A nanobody against the ribonuclease P protein component from Planctomycetota

The surface covered on this target, the ribonuclease P protein component from Planctomycetota, consisted of two loops, the short stretches of strand adjoining them and parts of two helices, one near the C-terminus. It mixed charged and nonpolar side chains. Nothing was tested at the bench: the structures and outcomes alike were computed.

Target sequence: MNSNRFPKSARLLKSDEFDRVFRRRCVVSDDLLVLHAERGLAEETRMGLVVSRKCGNAVVRNRWKRILREAFRLVRSELPQGLDLVIVPRRNGKPGAIPSLVAAQSSLSELVKRAAKKLASASK

Starting nanobody: QVQLVESGGGLVQPRGSLRLSCAASGFEFSFFYMSWYRQAPGKEREMVSTINPEGTPINYSDSVKGRFTISRDNAKNTVYLHMNSLKPEDTAVYYCNARSRSSIPWGQGTQVTVSS

Predicted starting complex, target first:
Amino acid sequence: MNSNRFPKSARLLKSDEFDRVFRRRCVVSDDLLVLHAERGLAEETRMGLVVSRKCGNAVVRNRWKRILREAFRLVRSELPQGLDLVIVPRRNGKPGAIPSLVAAQSSLSELVKRAAKKLASASK
Amino acid sequence: QVQLVESGGGLVQPRGSLRLSCAASGFEFSFFYMSWYRQAPGKEREMVSTINPEGTPINYSDSVKGRFTISRDNAKNTVYLHMNSLKPEDTAVYYCNARSRSSIPWGQGTQVTVSS
Repeated sequence: MNSNRFPKSARLLKSDEFDRVFRRRCVVSDDLLVLHAERGLAEETRMGLVVSRKCGNAVVRNRWKRILREAFRLVRSELPQGLDLVIVPRRNGKPGAIPSLVAAQSSLSELVKRAAKKLASASK
Repeated sequence: QVQLVESGGGLVQPRGSLRLSCAASGFEFSFFYMSWYRQAPGKEREMVSTINPEGTPINYSDSVKGRFTISRDNAKNTVYLHMNSLKPEDTAVYYCNARSRSSIPWGQGTQVTVSS
């Protein structure tokens, strides 16, 4: 089992997939991230990233993307299943204030759990 | 401590019924797709049925469709298998597990024996 792999099937790739998640209007956030969630169509939880130019230059944005993908890869087996997620880094005023991998993991884990709970409550 | 405890098995006549239960503890039960599996002597463990976190059955193996019903109660951290119209071919040890990537150890299972 390739638990640390981030397969193509675990990524949101198309704009309509992002739009579907945004339309659900299930949003949770902390100091690092804003996370949008919707019930997915597959068993594996999938994620897409929106890293705006306001987060920094291309080097900074690519570091954000790498850290968030790695964090997701490392925690995905423990996360609620069956979700589609869109993850948006929050801007801060300090250039290069990219979180550590551990901080990204903790933030992701807690936000996804909050989103899953919020989605479960709405379906009742 | 992560634990899965299956119960409800027994000896039953053909066309009989049983309800299996699987009590989960030590992990976030409501996060996961849950499945029932069975293992007959000399055979590999096979998937019987799957239910999503919201309690919607997703899949039944062809051999049990129409006879078995999977359900769950997230407040009790329990998944169920309602077995009707039992056949000798259903004789096996039945296990539950999360459709997790391998973090959940198997329980001891519960023996179902359908007399021939």

Residues are numbered sequentially along each chain, not by an antibody scheme. Every swap was made in the nanobody, on the best design so far, called the incumbent, and each variant was compared with that design. The starting nanobody had no reliable pose on the target.

The first variant put methionine in place of Tyr33 in CDR1. Without a pose, the tyrosine had no identifiable partners. The variant came out behind in the prediction and was dropped. It also lacked a dependable placement, so contacts could not explain the result.

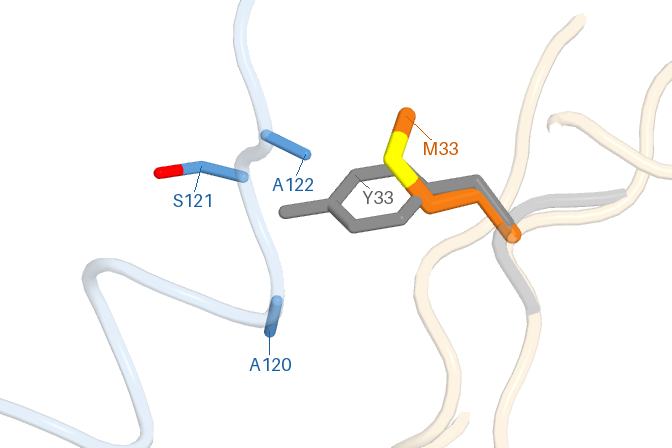
Methionine (orange) in place of Tyr33 (gray) near target Ala120, Ser121 and Ala122 (blue), with the old binder laid onto the new pose. Here and below, any dashes link polar atoms that lie close in one sampled model; the text follows the consensus of the predictions, so the two can differ.

Next door in CDR1, leucine went in place of Phe32, whose contacts were likewise unknown. The prediction put this variant behind the starting design, which stayed. The pose remained uncertain, leaving no structural explanation.

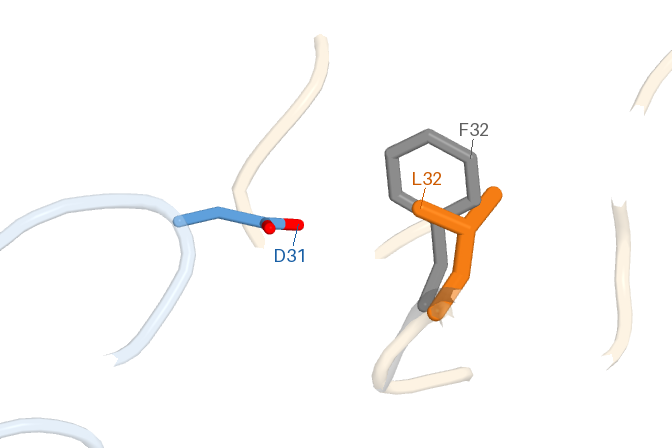
Leucine in place of Phe32 near target Asp31, with the old binder laid onto the new pose.

In CDR2, tryptophan was tried in place of Glu54, another residue with no assignable contacts. This variant came out ahead in the prediction and became the incumbent. A credible pose now appeared, with Trp54 lying against the target's Arg39, Gly82 and Leu83. A broad ring can cover both a leucine and the hydrocarbon stem of an arginine, and it probably supplied an anchor that glutamate could not.

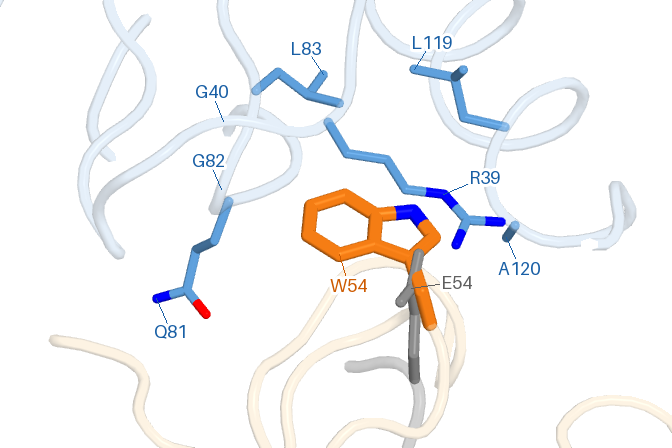
Tryptophan in place of Glu54, with target Arg39, Gly82, Leu83 and neighboring residues.

Tryptophan was then put in place of Glu28 in CDR1, which rested against target Lys117 and formed a salt bridge with it. The variant came out far behind in the prediction and was discarded. Its pose could no longer be trusted. Losing the charge pair may have been responsible, or the bulky ring may not have fitted.

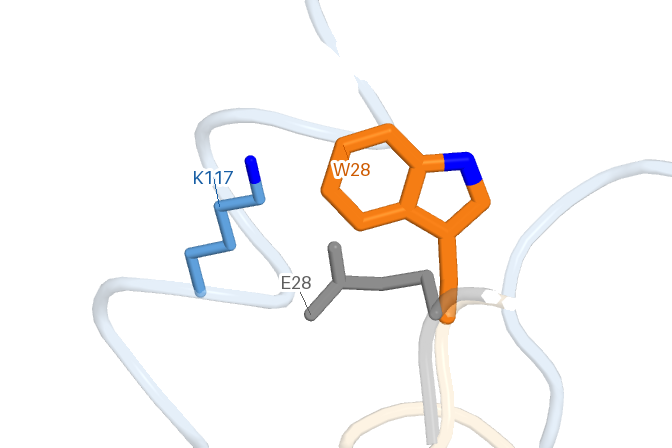
Tryptophan in place of Glu28 near target Lys117, with the variant laid onto the earlier design's pose.

Another variant carried glutamate in place of Tyr33. In the incumbent, this tyrosine lay against target Glu43 and Gln81, and its backbone hydrogen-bonded to Gln81. The prediction left the variant far behind, and the tyrosine stayed. No convincing pose survived. The swap removed a ring and would have brought a negative charge close to target Glu43, both plausible costs.

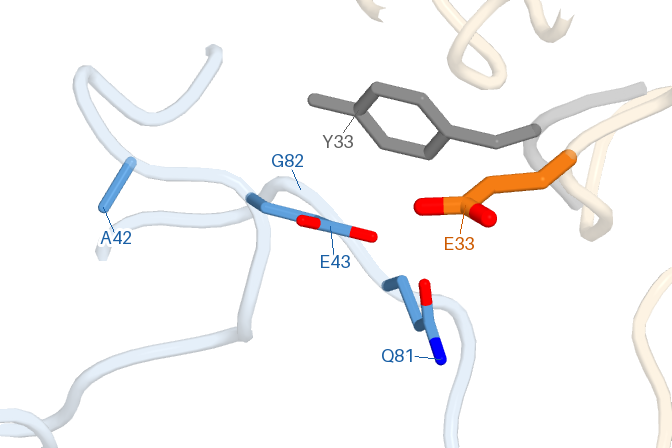
Glutamate in place of Tyr33, with target Ala42, Glu43, Gln81 and Gly82.

Threonine in place of Gly55 added a side chain at a CDR2 position with no lasting target contact. The two designs came out about level in the prediction, so the incumbent stood. The threonine found no regular partner either, which suggested that the position lay outside the interface.

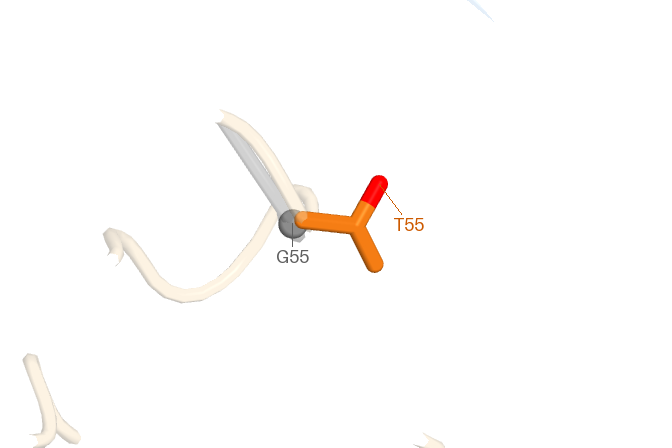
Threonine in place of Gly55, with no target residue close enough to be drawn.

Tyrosine in place of Trp54 altered the ring that sat on target Arg39, Gly82 and Leu83. In the prediction this variant came out roughly even, and tryptophan was retained. The tyrosine kept Arg39 and Leu83 and traded Gly82 for target Leu119 and Ala120, while the nanobody's Phe31 lost touch with target Lys117. Gains and losses apparently balanced in this background.

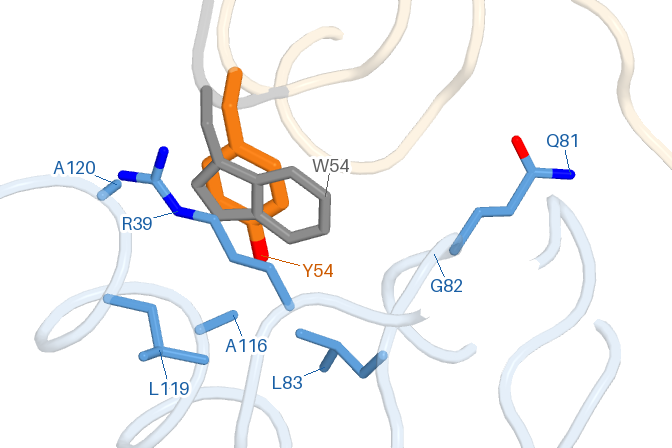
Tyrosine in place of Trp54, with target residues including Arg39, Leu83, Leu119 and Ala120.

Further along CDR2, isoleucine went in place of Thr56, which had no consistent contact with the target. The variant came out neither ahead nor behind to any real degree in the prediction, and was not kept. Isoleucine made no stable contact, so its extra nonpolar surface presumably had nothing to cover.

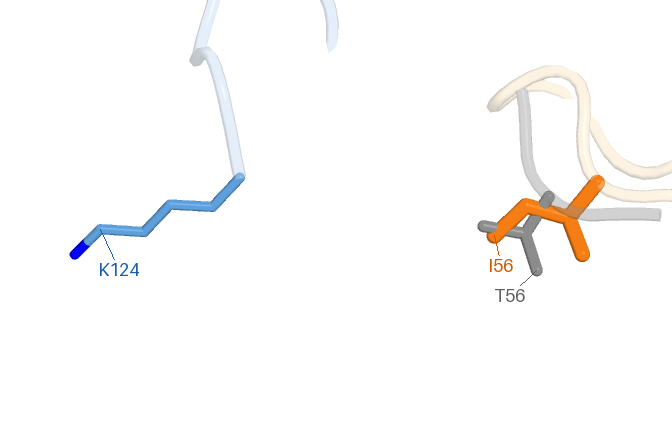
Isoleucine in place of Thr56, with target Lys124.

Aspartate was tried in place of Tyr33, the residue that met target Glu43 and Gln81 and bonded to the latter through its backbone. This variant came out far behind in the prediction and was set aside. As with glutamate, the pose became unreliable. Repulsion from target Glu43 may have contributed, though neutral methionine had also fared poorly, hinting that the ring itself mattered.

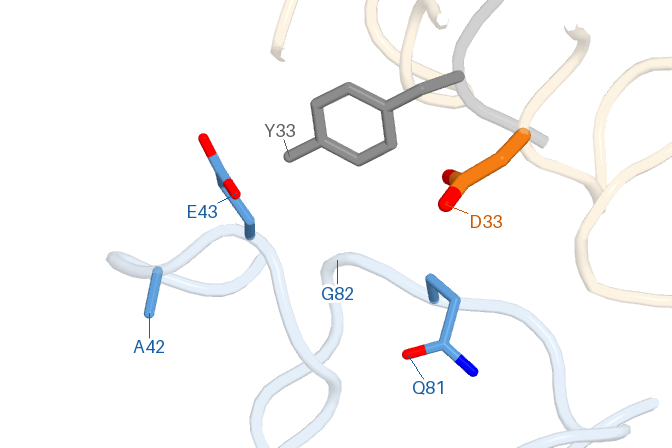
Aspartate in place of Tyr33, with target Ala42, Glu43, Gln81 and Gly82.

Isoleucine in place of Phe31 changed a CDR1 residue that nestled against target Pro80, Lys113, Ala116 and Lys117 and shared a backbone-to-backbone hydrogen bond with target Gln81. The incumbent held, with the variant far behind in the prediction. The model could not place it with confidence. Nonpolar character alone seemed insufficient, perhaps because a short, branched side chain could not span the proline and lysines as a flat ring did.

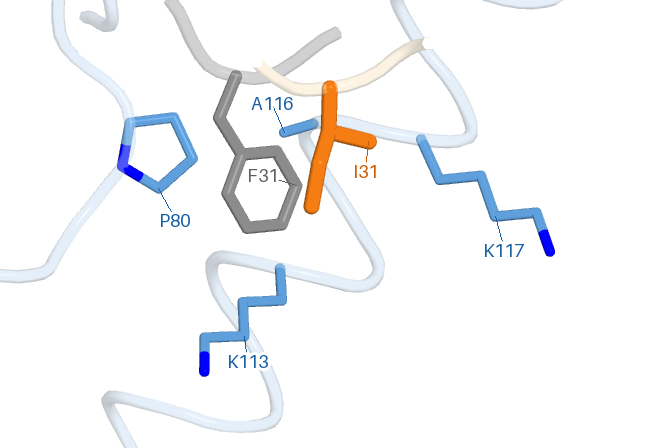
Isoleucine in place of Phe31, with target Pro80, Lys113, Ala116 and Lys117.

Back in CDR2, threonine was put in place of Pro53, which only grazed target Gln81. The variant came out ahead in the prediction and took over as incumbent, now carrying Thr53 and Trp54. Threonine itself did no more than brush Gln81, but the neighboring Trp54 gained contact with target Leu119 and gave up Gly82. Removing the proline's backbone constraint may have let the tryptophan settle more favorably.

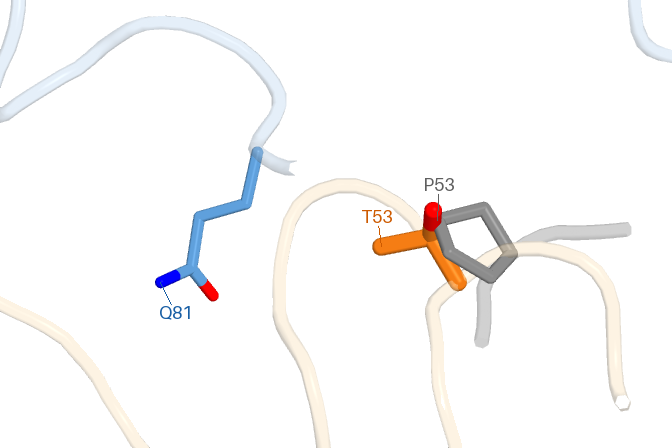
Threonine in place of Pro53, with target Gln81.

Aspartate then went in place of Phe31, which at this point touched target Pro80 and Lys113 and kept its backbone bond to Gln81. The prediction placed the variant far behind, and it was rejected. Aspartate preserved the backbone bond and the Pro80 contact but lost Lys113, forming no salt bridge despite the opposite charge. The lysine apparently served here as a surface for a ring to lie on.

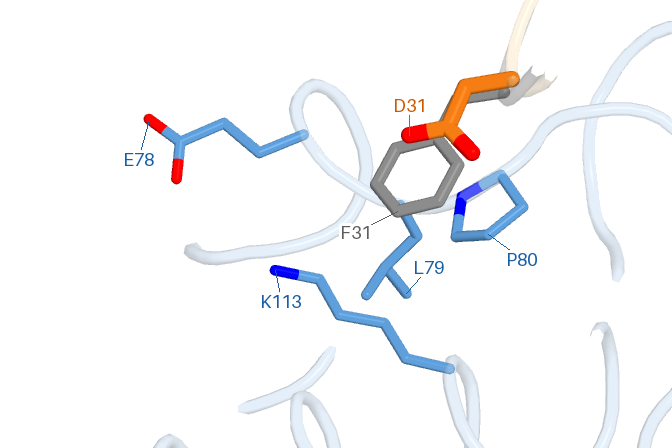
Aspartate in place of Phe31, with target Glu78, Leu79, Pro80 and Lys113.

Arginine in place of Phe32 exchanged a ring that leaned on target Gln81 for a long, positively charged side chain. It came out ahead in the prediction, and Arg32 joined Thr53 and Trp54 in the new incumbent. The arginine hydrogen-bonded to the backbone of target Ser77. Elsewhere, the nanobody's Thr53 now pressed against target Gln81 and bonded to its backbone, and Arg101 in CDR3 formed a salt bridge with target Glu44. The advantage probably came from arginine's reach and hydrogen bonding, which leucine had lacked, together with this wider adjustment.

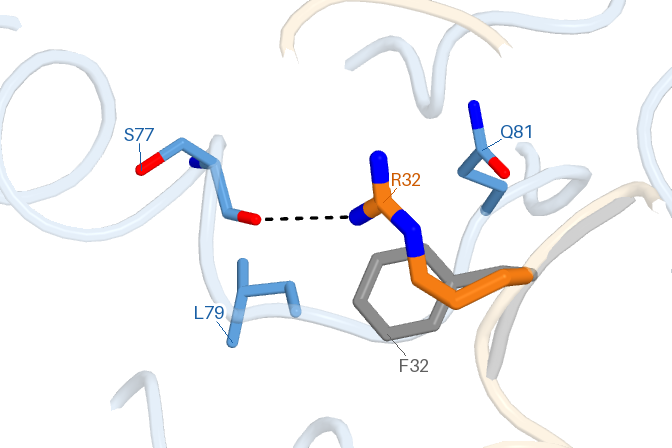
Arginine in place of Phe32, with target Ser77, Leu79 and Gln81.

Tryptophan in place of Phe31 enlarged the ring against target Pro80 and Lys113, at the residue whose backbone bonded to Gln81. This variant came out behind in the prediction, so phenylalanine remained. All those contacts persisted and therefore did not explain the setback. The larger ring may simply have fitted less well.

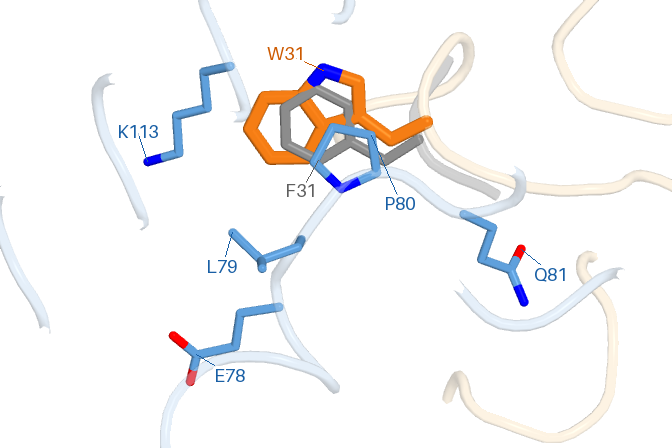
Tryptophan in place of Phe31, with target Pro80, Gln81, Lys113 and neighboring residues.

Serine was also tried in place of Phe31, with its same partners, target Pro80, Lys113 and the Gln81 backbone. In the prediction it came out behind, and the incumbent was unchanged. Serine held Pro80 and the backbone bond but lost Lys113. The nanobody's Arg32 gained a bond to the backbone of target Leu79, while Tyr33 lost one to the backbone of target Ala42 and Thr53 let go of target Gln81. Taken together, the swaps here suggested that phenylalanine's size and shape helped seat the surrounding residues.

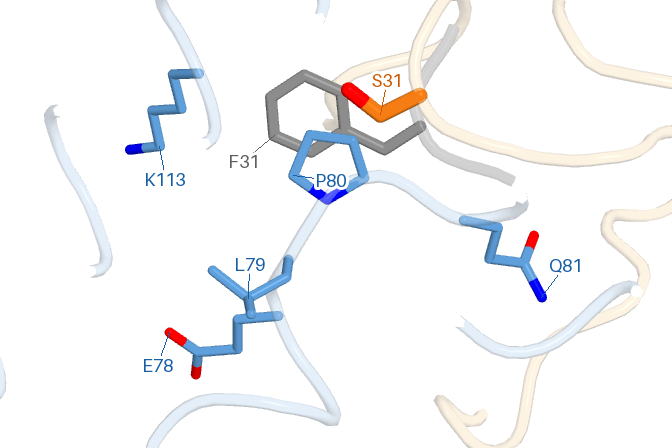
Serine in place of Phe31, with target Pro80, Gln81, Lys113 and neighboring residues.

In CDR3, isoleucine went in place of Arg99, which lay along target Glu43 and made a salt bridge with it. The variant came out far behind in the prediction and was not carried forward. Isoleucine still touched Glu43 but could not pair with its charge, so the salt bridge was probably the valuable part of that contact.

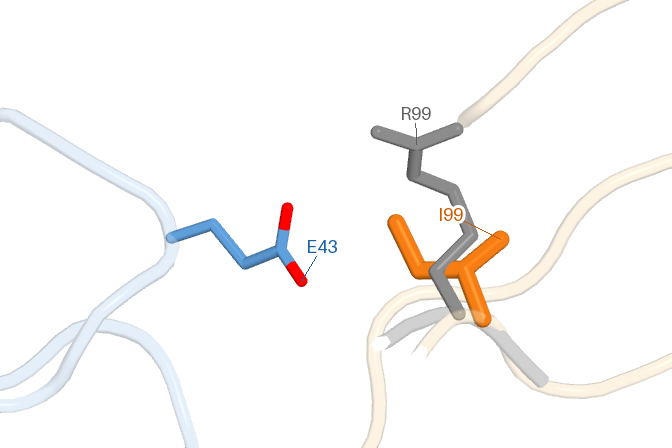
Isoleucine in place of Arg99, with target Glu43.

Tyrosine in place of Trp54 was tried again, now alongside Arg32 and Thr53. Here the tryptophan covered target Arg39, Leu83, Leu119 and Ala120 and hydrogen-bonded to the backbone of Gly82. This time the prediction put the variant behind, and tryptophan stayed. Tyrosine retained only Arg39. The nanobody also lost the bond from Tyr33 to target Ala42 and the hold of Thr53 on target Gln81. A swap that had been neutral earlier probably became costly once the interface had settled around the larger ring.

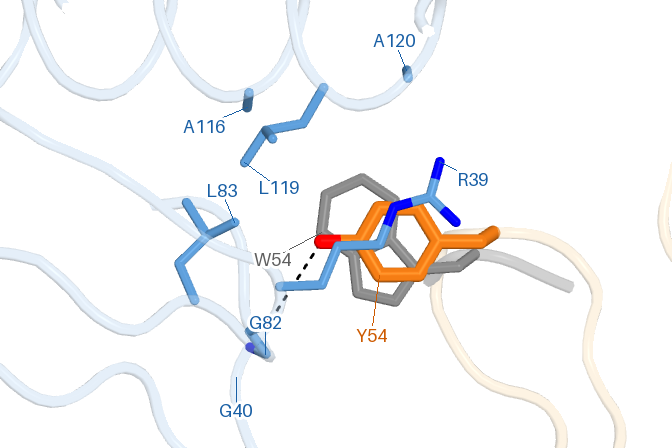
Tyrosine in place of Trp54, with target residues including Arg39, Gly82, Leu83, Leu119 and Ala120.

Glutamate in place of Tyr33 was also revisited. The tyrosine now hydrogen-bonded to the backbone of target Ala42, lay against Glu43, Gln81 and Gly82, and kept its own backbone bond to Gln81. The variant came out far behind in the prediction and was dropped. Once more no reliable pose emerged, suggesting that the improvements elsewhere could not make up for an acid where this ring had been.

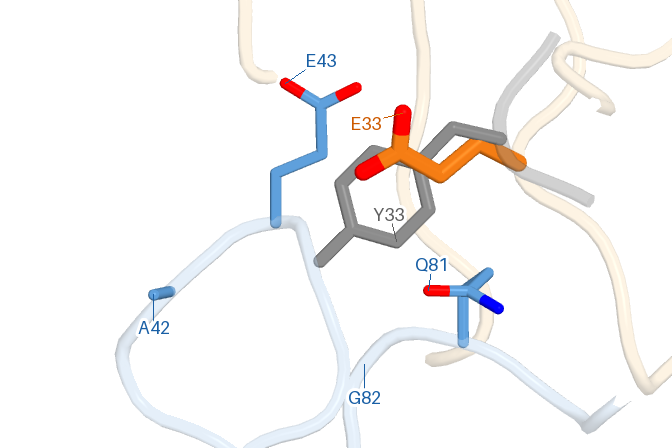
Glutamate in place of Tyr33 in the design carrying Arg32, Thr53 and Trp54, with target Ala42, Glu43, Gln81 and Gly82.

The best design overall combined arginine in place of Phe32, threonine in place of Pro53 and tryptophan in place of Glu54. It came out far ahead of the starting nanobody in the prediction, although its modelled interface was only moderately certain and whether it really binds is unknown.

Final nanobody: QVQLVESGGGLVQPRGSLRLSCAASGFEFSFRYMSWYRQAPGKEREMVSTINTWGTPINYSDSVKGRFTISRDNAKNTVYLHMNSLKPEDTAVYYCNARSRSSIPWGQGTQVTVSS

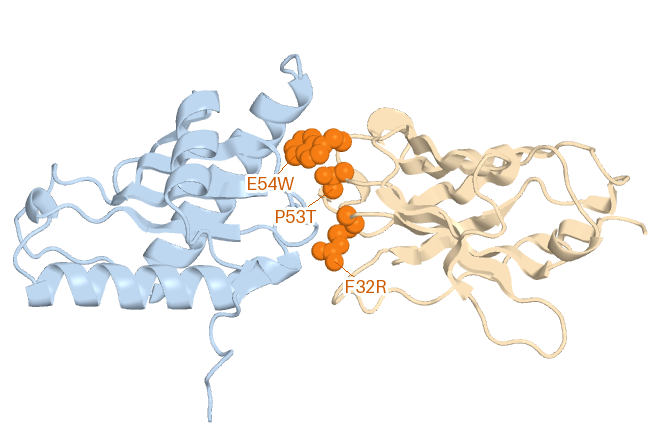
The whole final complex, with the target pale blue, the nanobody pale orange and the side chains that differ from the start as orange spheres.

The predictions favored a binder that gripped the target loop around Gln81 with backbone hydrogen bonds and surrounded it with aromatic rings. On the nanobody, that meant phenylalanine at 31 against target Pro80 and Lys113, tyrosine at 33 between target Glu43 and Gln81, and tryptophan at 54 across target Arg39, Leu83, Leu119 and Ala120. Hydrogen-bonding side chains completed the grip, with arginine at 32 reaching the target's Ser77 backbone and threonine at 53 its Gln81 backbone. The target's acidic Glu43 and Glu44 were met by the nanobody's Arg99 and Arg101, although Arg101 was never varied and also sat near the like charge of target Arg76.

The predictions disfavored acids at nanobody positions 31 and 33, every other replacement tried at those two positions, a smaller ring at 54 in the developed interface, and a nonpolar residue at 99. They also favored glutamate over tryptophan at 28, even though its early salt bridge to target Lys117 was not among the final contacts. The swaps at 55 and 56 made little difference, and neither reached the target in any lasting way.